# Side chains at the interface of a minibinder and a bacterial HIT family protein

The starting design is a 77-residue minibinder that rests two helices against a bacterial HIT family protein. Its first helix runs from a short target helix along a neighbouring loop, while its second adds contacts alongside.

Target sequence: MAKHQDQCVICEQIRACREERHVGLIAELDSGFAVLGEHQLFRGYSVLLCKEPATELHELSASMRETYLREMSQLAEAVARVVRPHKLNYECLGNVVHHLHFHVFPRQLSDPDPKSPVWGQIPSGDALAHWKVNRERDGVLACEIAGALREVRAGK

Starting binder: GPSKAQKEILLIKLKMQQNAAELGDEEQLGYIKEDLIDLLKSLDPKSDDGKAALAFMEKHAPEAKARLEEVRAEQAQ

Modelled complex:
Amino acid sequence: MAKHQDQCVICEQIRACREERHVGLIAELDSGFAVLGEHQLFRGYSVLLCKEPATELHELSASMRETYLREMSQLAEAVARVVRPHKLNYECLGNVVHHLHFHVFPRQLSDPDPKSPVWGQIPSGDALAHWKVNRERDGVLACEIAGALREVRAGK
Amino acid sequence: GPSKAQKEILLIKLKMQQNAAELGDEEQLGYIKEDLIDLLKSLDPKSDDGKAALAFMEKHAPEAKARLEEVRAEQAQ
Repeated sequence: MAKHQDQCVICEQIRACREERHVGLIAELDSGFAVLGEHQLFRGYSVLLCKEPATELHELSASMRETYLREMSQLAEAVARVVRPHKLNYECLGNVVHHLHFHVFPRQLSDPDPKSPVWGQIPSGDALAHWKVNRERDGVLACEIAGALREVRAGK
Repeated sequence: GPSKAQKEILLIKLKMQQNAAELGDEEQLGYIKEDLIDLLKSLDPKSDDGKAALAFMEKHAPEAKARLEEVRAEQAQ
């Protein structure tokens, strides 16, 4: 099994969330932090960062695992309410960054190739930087998702 | 000519704009058009990259160029 990495970008993002300096912070949940994805090529792309440094779902206690998966589904529902995607893609791959994190990608029929996974559509690093998440463009979106997430968690 | 990154950015935006327009998805079309306009405002129109980007846009998305002209005219008032 792959091990947790010494220089983990998920741990760095969690620290930024706790210090209230994460640019894309949506909300702190029981199992994790909901954040906007680092690039917003797919508008509303969000990530549920797992607070525990686990690398697999089965390494979480049964209670925490259930909470994490429930909170991932709640984040996805909040994203869908705000963005109104054609489809959501839920992805927990972790091949490069082993620390548990779930991607929630809103997919639109207006995407360049809406029937293919996102990973083949992401441009080179220089072009991708154009879509890097930032407070000015994406702060309202993060707030809207946070509001929807509060409603979802309250059973609305 | 324009950088490879700028061309790639423009092609992605123009493809999404074309798809949104064909679907009649006015909300997505609005987001994509404003994002495209913001990109074009950030280009120096006198630079080689800016000239090439505007020529590319006129060739592939004349509606987006027309929208940019309208926004600039409105702001000048």

The target helix presents Asp126, Ala127, His130 and Trp131, and the loop runs from Gln108 to Pro112. The binder's second helix also reaches the target's Arg43 and Arg84. All structures and binding effects here are computed estimates that only experiments could confirm.

Each round makes one or two replacements in the parent sequence, the best design up to that point, and is judged against it.

## Along the first helix

The binder's Ile9 lies against the target's Ala127, His130 and Trp131. What happens when Ile9 is changed to Gln?

The modelled interaction gets weaker, and the starting design remains the parent sequence. The variant has no reliable pose. A polar amide probably suits this patch of methyl group and aromatic rings less well than a hydrocarbon does.

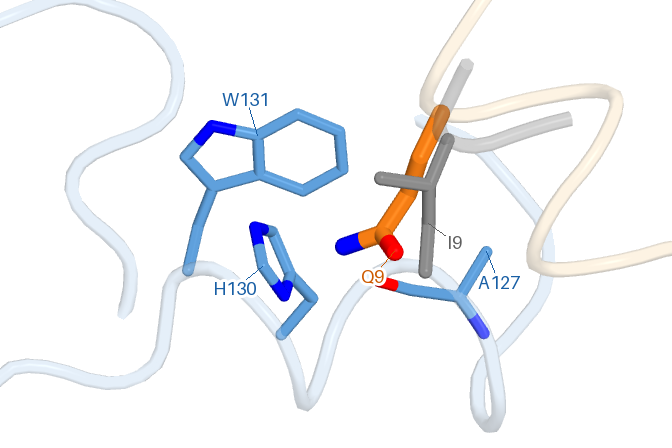
Ile9 to Gln, laid onto the parent's pose beside Ala127, His130 and Trp131, with the old side chain gray, the new one orange and target residues blue. Each close-up shows one of several predicted models, with close polar atoms joined by dashes; some don't hold up in repeat predictions, and the text doesn't count them.

Met16 of the binder touches the target's Pro112. How does Met16 to Arg fare?

The modelled interface improves greatly, and Arg16 is carried forward. It forms a salt bridge with the target's Asp111, lies against Leu41 and hydrogen bonds to that residue's backbone. Arginine probably succeeds because it is about as flexible as methionine but ends in a charged group that can use these polar partners.

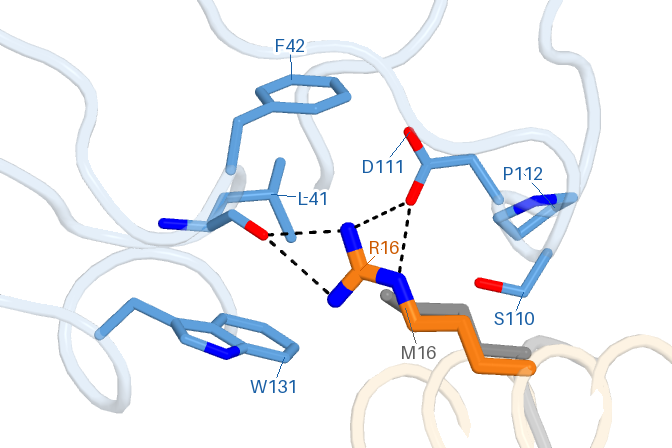
Met16 to Arg, with the target's Leu41, Phe42, Ser110, Asp111, Pro112 and Trp131.

Near the start of the helix, the binder's Ala5 meets the target's Asp126 and Ala127. What does Ala5 to Leu do?

This replacement is predicted to destabilize the complex, so alanine stays. Leucine reaches the same two residues and no others. The helices may approach too closely here for extra bulk to help.

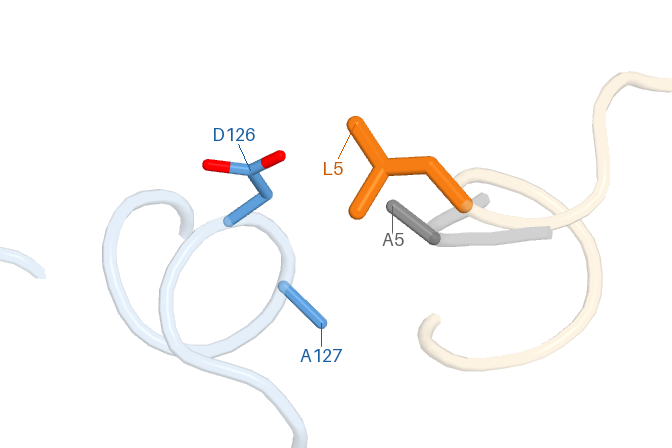
Ala5 to Leu, beside the target's Asp126 and Ala127.

The binder's Asn19 rests on the target's Ser110 and hydrogen bonds to the backbone of Ser110 and Asp111, while Ala20 only grazes Ser110. What follows from Asn19 to Tyr together with Ala20 to Asn?

The variant is much less likely to bind, by the model, and is dropped. No dependable pose emerges. Losing an amide that fits the loop's backbone is a plausible cause, but the two replacements cannot be judged separately.

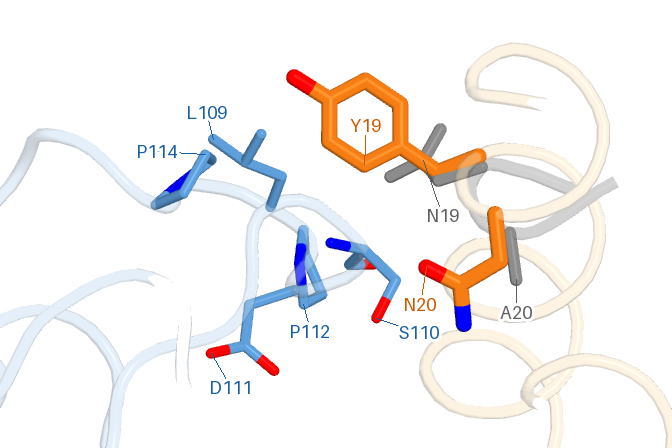
Asn19 to Tyr and Ala20 to Asn, laid onto the parent's pose near the target's Leu109 to Pro112 and Pro114.

At the end of the helix, the binder's Leu23 contacts the target's Leu109 and Ser110. What is the effect of Leu23 to Tyr?

The modelled interaction is essentially unchanged, and the parent sequence keeps leucine. Tyrosine touches Leu109 but no longer Ser110. Its ring may supply enough nonpolar surface to stand in for leucine, without adding anything.

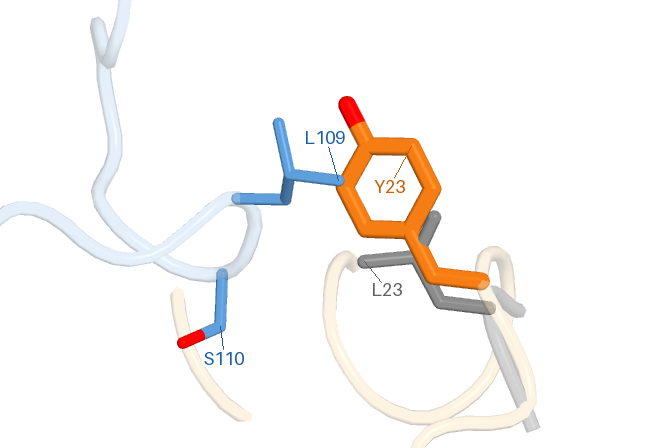
Leu23 to Tyr, next to the target's Leu109 and Ser110.

Back at the patch formed by the target's Ala127, His130 and Trp131, how does the binder respond to Ile9 to Thr?

The modelled interface deteriorates sharply, leaving no trustworthy pose, and Ile9 is retained. Threonine branches as isoleucine does, but it is shorter and carries a hydroxyl. As with glutamine, the likely problem is reduced nonpolar contact with the target's rings.

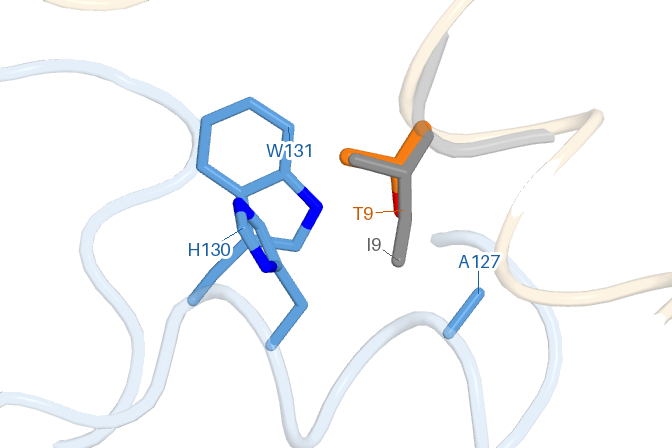
Ile9 to Thr, with the target's Ala127, His130 and Trp131.

## The second helix and the target's loops

Gln28 of the binder lies against the target's Gln108. What comes of Gln28 to Trp?

The modelled interaction gets weaker, so Gln28 stays. Yet tryptophan keeps the Gln108 contact, reaches the target's Arg43 and hydrogen bonds to Ser110. These contacts do not explain the result, and they show that touching more of the target need not make a better design.

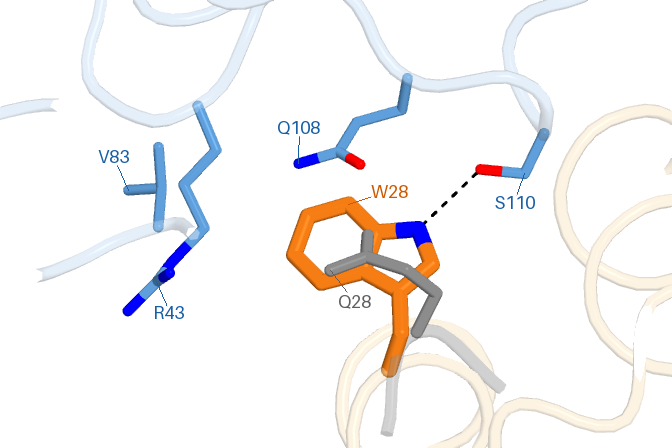
Gln28 to Trp, among the target's Arg43, Val83, Gln108 and Ser110.

The binder's Ile32 makes only glancing contact with the target's Ser110. How does Ile32 to Thr turn out?

It is predicted to destabilize the complex severely and is discarded. Threonine has no lasting contact with the target, and two nearby contacts disappear: binder Gln28 with target Gln108, and binder Tyr31 with target Arg43. Isoleucine may therefore help hold the second helix in position.

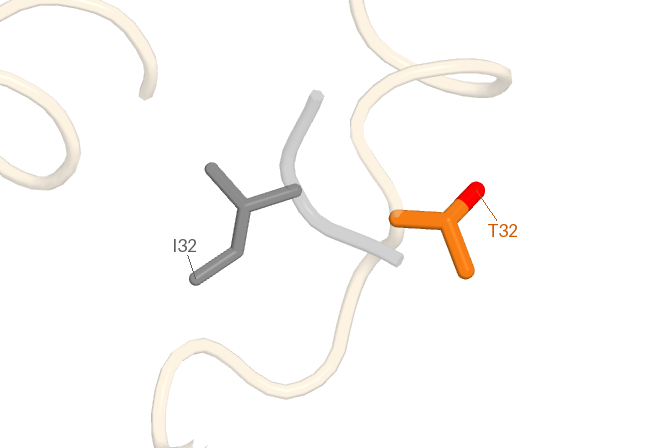
Ile32 to Thr, with the old binder laid onto the new pose and no target residue close enough to draw.

The binder's Leu23 sits against the target's Leu109 and Ser110, and its Tyr31 against Arg43. What happens with Leu23 to Asp plus Tyr31 to Asn?

By the model, this variant is far less likely to bind, and neither replacement is kept. Its placement on the target is uncertain. Both replacements trade nonpolar surface for a short polar group, so either or both could be responsible.

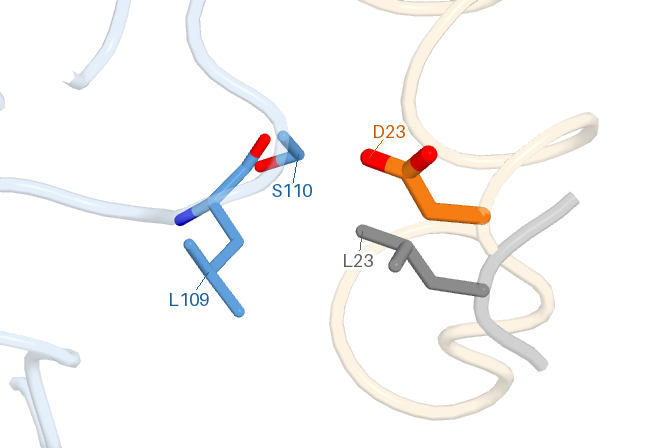
Leu23 to Asp, laid onto the parent's pose beside the target's Leu109 and Ser110.

## The first helix at the Ser110 loop

Arg16 of the binder engages the target's Leu41 and Asp111, and Ala20 lightly brushes Ser110. What results from Arg16 to Met combined with Ala20 to Tyr?

The modelled interaction becomes much weaker, and the parent sequence stands. No convincing pose is found. Restoring methionine undoes the earlier gain, but the starting design had a defined pose with Met16, which suggests that tyrosine also crowds the loop.

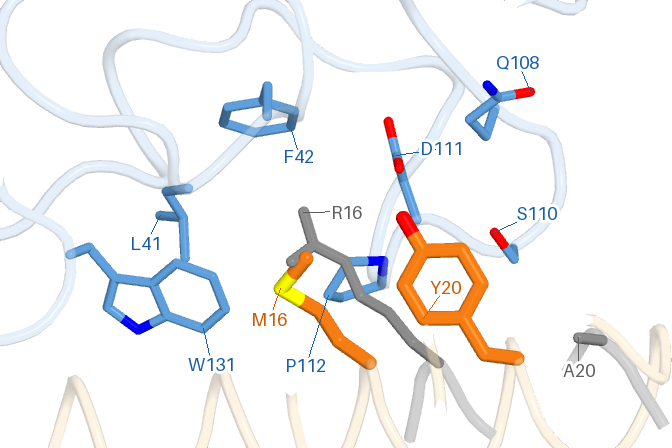
Arg16 to Met and Ala20 to Tyr, with the target's Leu41, Phe42, Gln108, Ser110, Asp111, Pro112 and Trp131.

The binder's Asn19 hydrogen bonds to the target backbone at Ser110 and Asp111. What does Asn19 to Pro do?

The modelled interface deteriorates badly, so asparagine remains. The variant cannot be placed with confidence. Proline cannot donate hydrogen bonds and tends to kink helices, so the damage probably involves both the contact and the binder's own shape.

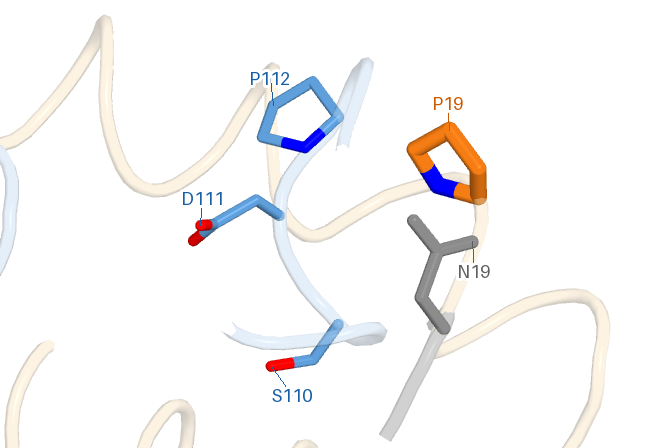
Asn19 to Pro, laid onto the parent's pose near the target's Ser110, Asp111 and Pro112.

## The His130 and Trp131 patch and the binder's surface

The binder's Ile9 covers the target's Ala127, His130 and Trp131, while its Glu27 forms a salt bridge with Arg84. How do Ile9 to Leu and Glu27 to Trp fare together?

The pair is predicted to destabilize the complex greatly and is set aside. Again there is no reliable pose. Leucine's different branching may fit poorly, or the loss of Glu27's charge may matter, and this round cannot distinguish the two.

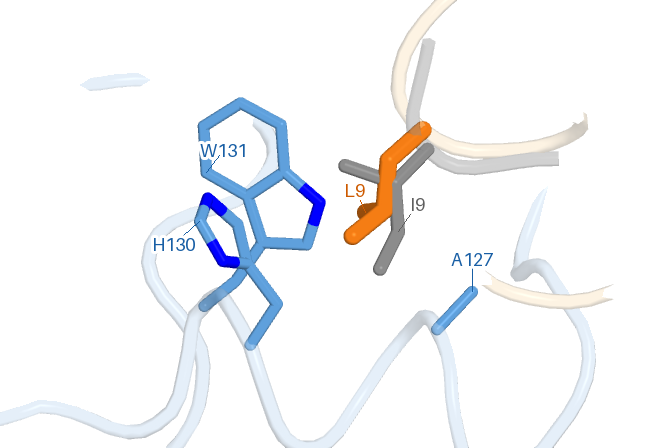
Ile9 to Leu, beside the target's Ala127, His130 and Trp131.

Ile9 shares the target's His130 with the binder's Leu39, which just reaches it. What is the outcome of Ile9 to Met with Leu39 to Phe?

The variant is about as likely to bind as the parent sequence, by the model, and is not adopted. Methionine keeps His130 and Trp131 but loses Ala127, while phenylalanine settles against His130. Another nonpolar side chain can apparently serve at position 9, though a gain at one site could be masking a loss at the other.

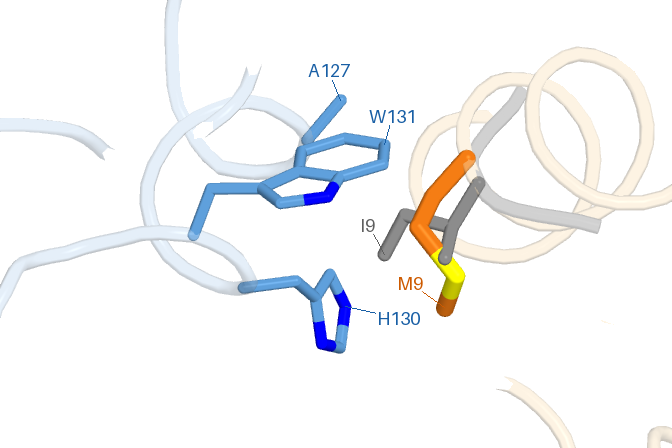
Ile9 to Met, with the target's Ala127, His130 and Trp131.

Lys33, on the binder's second helix, has no persistent contact with the target. What is the effect of Lys33 to Glu?

The modelled interaction gets stronger, and Glu33 joins the parent sequence. Glutamate makes no lasting target contact either, and the binder's Leu23 loses touch with Ser110. The contacts offer no explanation, although the charge reversal might alter the binder's stability or its longer-range electrostatics.

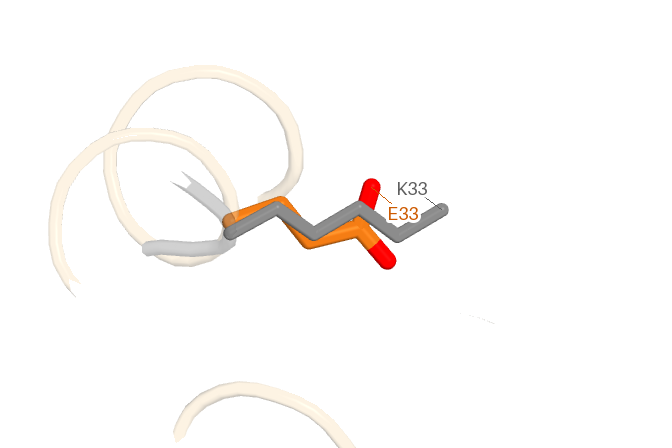
Lys33 to Glu, with no target residue near enough to draw.

The binder's Lys13 lies across the target's His130 and Trp131 and hydrogen bonds to His130. What happens with Lys13 to Phe?

The modelled interface deteriorates markedly, and the replacement is not carried forward. Phenylalanine touches both rings but cannot make the hydrogen bond. Elsewhere, the binder's Arg16 gains contact with Leu41 and Pro112, and Leu23 regains Ser110. The missing bond or the lost positive charge may contribute, but the contacts give no clear cause.

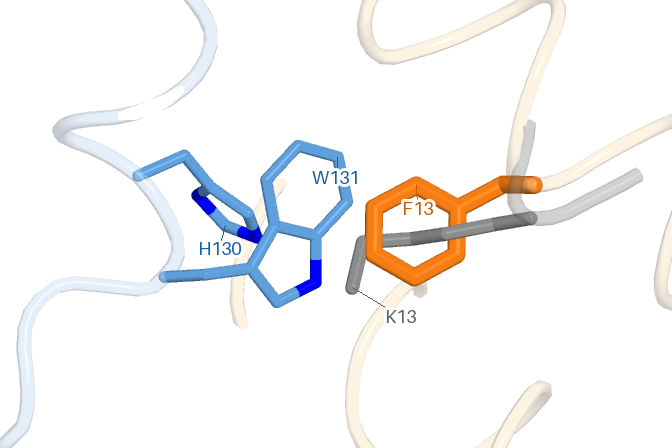
Lys13 to Phe, beside the target's His130 and Trp131.

Lys13 still engages those two target rings in the parent sequence, and its neighbour Leu14 has no regular target contact. What about Lys13 to Phe together with Leu14 to Lys?

This pair is predicted to stabilize the complex, and both replacements are kept. Phe13 now only skims the rings, Lys14 stays clear of the target, and the binder's Asp35 gains a hydrogen bond to His130. Arg16 gains Pro112 but loses its salt bridge to Asp111, and Leu23 regains Ser110.

Since Phe13 alone fares so poorly, Lys14 makes the difference in this setting. It may restore a useful charge or break up a run of nonpolar residues on the helix. Its effect without Phe13 is untested.

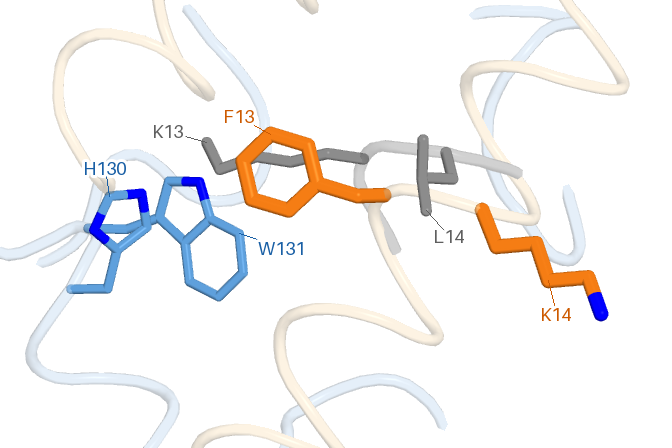
Lys13 to Phe and Leu14 to Lys, with the target's His130 and Trp131.

## The end of the first helix

The binder's Leu23 touches the target's Leu109 and Ser110. How does Leu23 to Phe turn out?

The modelled interaction gets much weaker, and leucine stays. Phenylalanine contacts only Leu109, and the binder's Asn19 loses its hydrogen bond to the Ser110 backbone. That disturbance may be the cause. Ring size alone cannot account for it, since tyrosine is tolerated here, albeit in an earlier parent sequence.

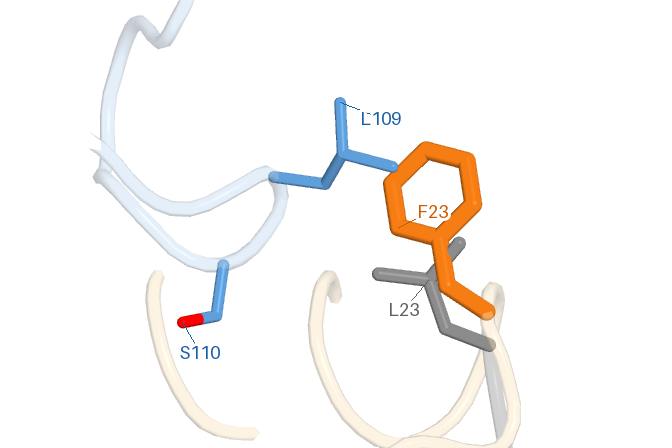
Leu23 to Phe, next to the target's Leu109 and Ser110.

## What the target asks of a binder

The best design carries Lys13 to Phe, Leu14 to Lys, Met16 to Arg and Lys33 to Glu. By the model, it is far more likely to bind than the starting design, and its interface is predicted with confidence.

Final binder: GPSKAQKEILLIFKKRQQNAAELGDEEQLGYIEEDLIDLLKSLDPKSDDGKAALAFMEKHAPEAKARLEEVRAEQAQ

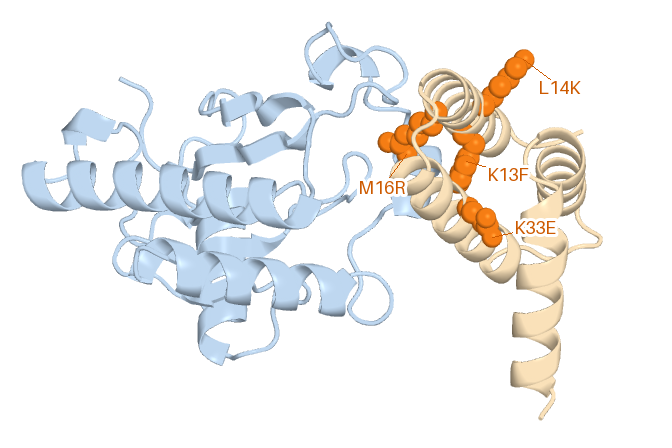
The final complex, with the target pale blue, the binder pale orange and the side chains that differ from the start as orange spheres.

Against the target's helix, the predictions favor a small residue at binder position 5 and a nonpolar one at position 9, with isoleucine the best supported. In the final model, the binder's Ile12 also contacts Trp131, Glu8 hydrogen bonds to Ser124, and Asp35 to His130 and Trp131, though none of these three is varied.

Along the loops, they favor side chains that hydrogen bond to the target's backbone: Arg16 to Leu41, and Asn19 to Ser110 and Asp111. Arg16 gives the largest predicted gain, although its salt bridge appears dispensable. Leu23 suits the target's Leu109, and Ile32 seems to support the contacts of Gln28 with Gln108 and Tyr31 with Arg43. Away from the interface, Glu33 is favored, and Phe13 only when accompanied by Lys14.

The predictions argue against polar residues at positions 9 and 32, leucine at 5, proline at 19, phenylalanine at 23 and tryptophan at 28. Less certainly, they also discourage a bulky side chain at position 20.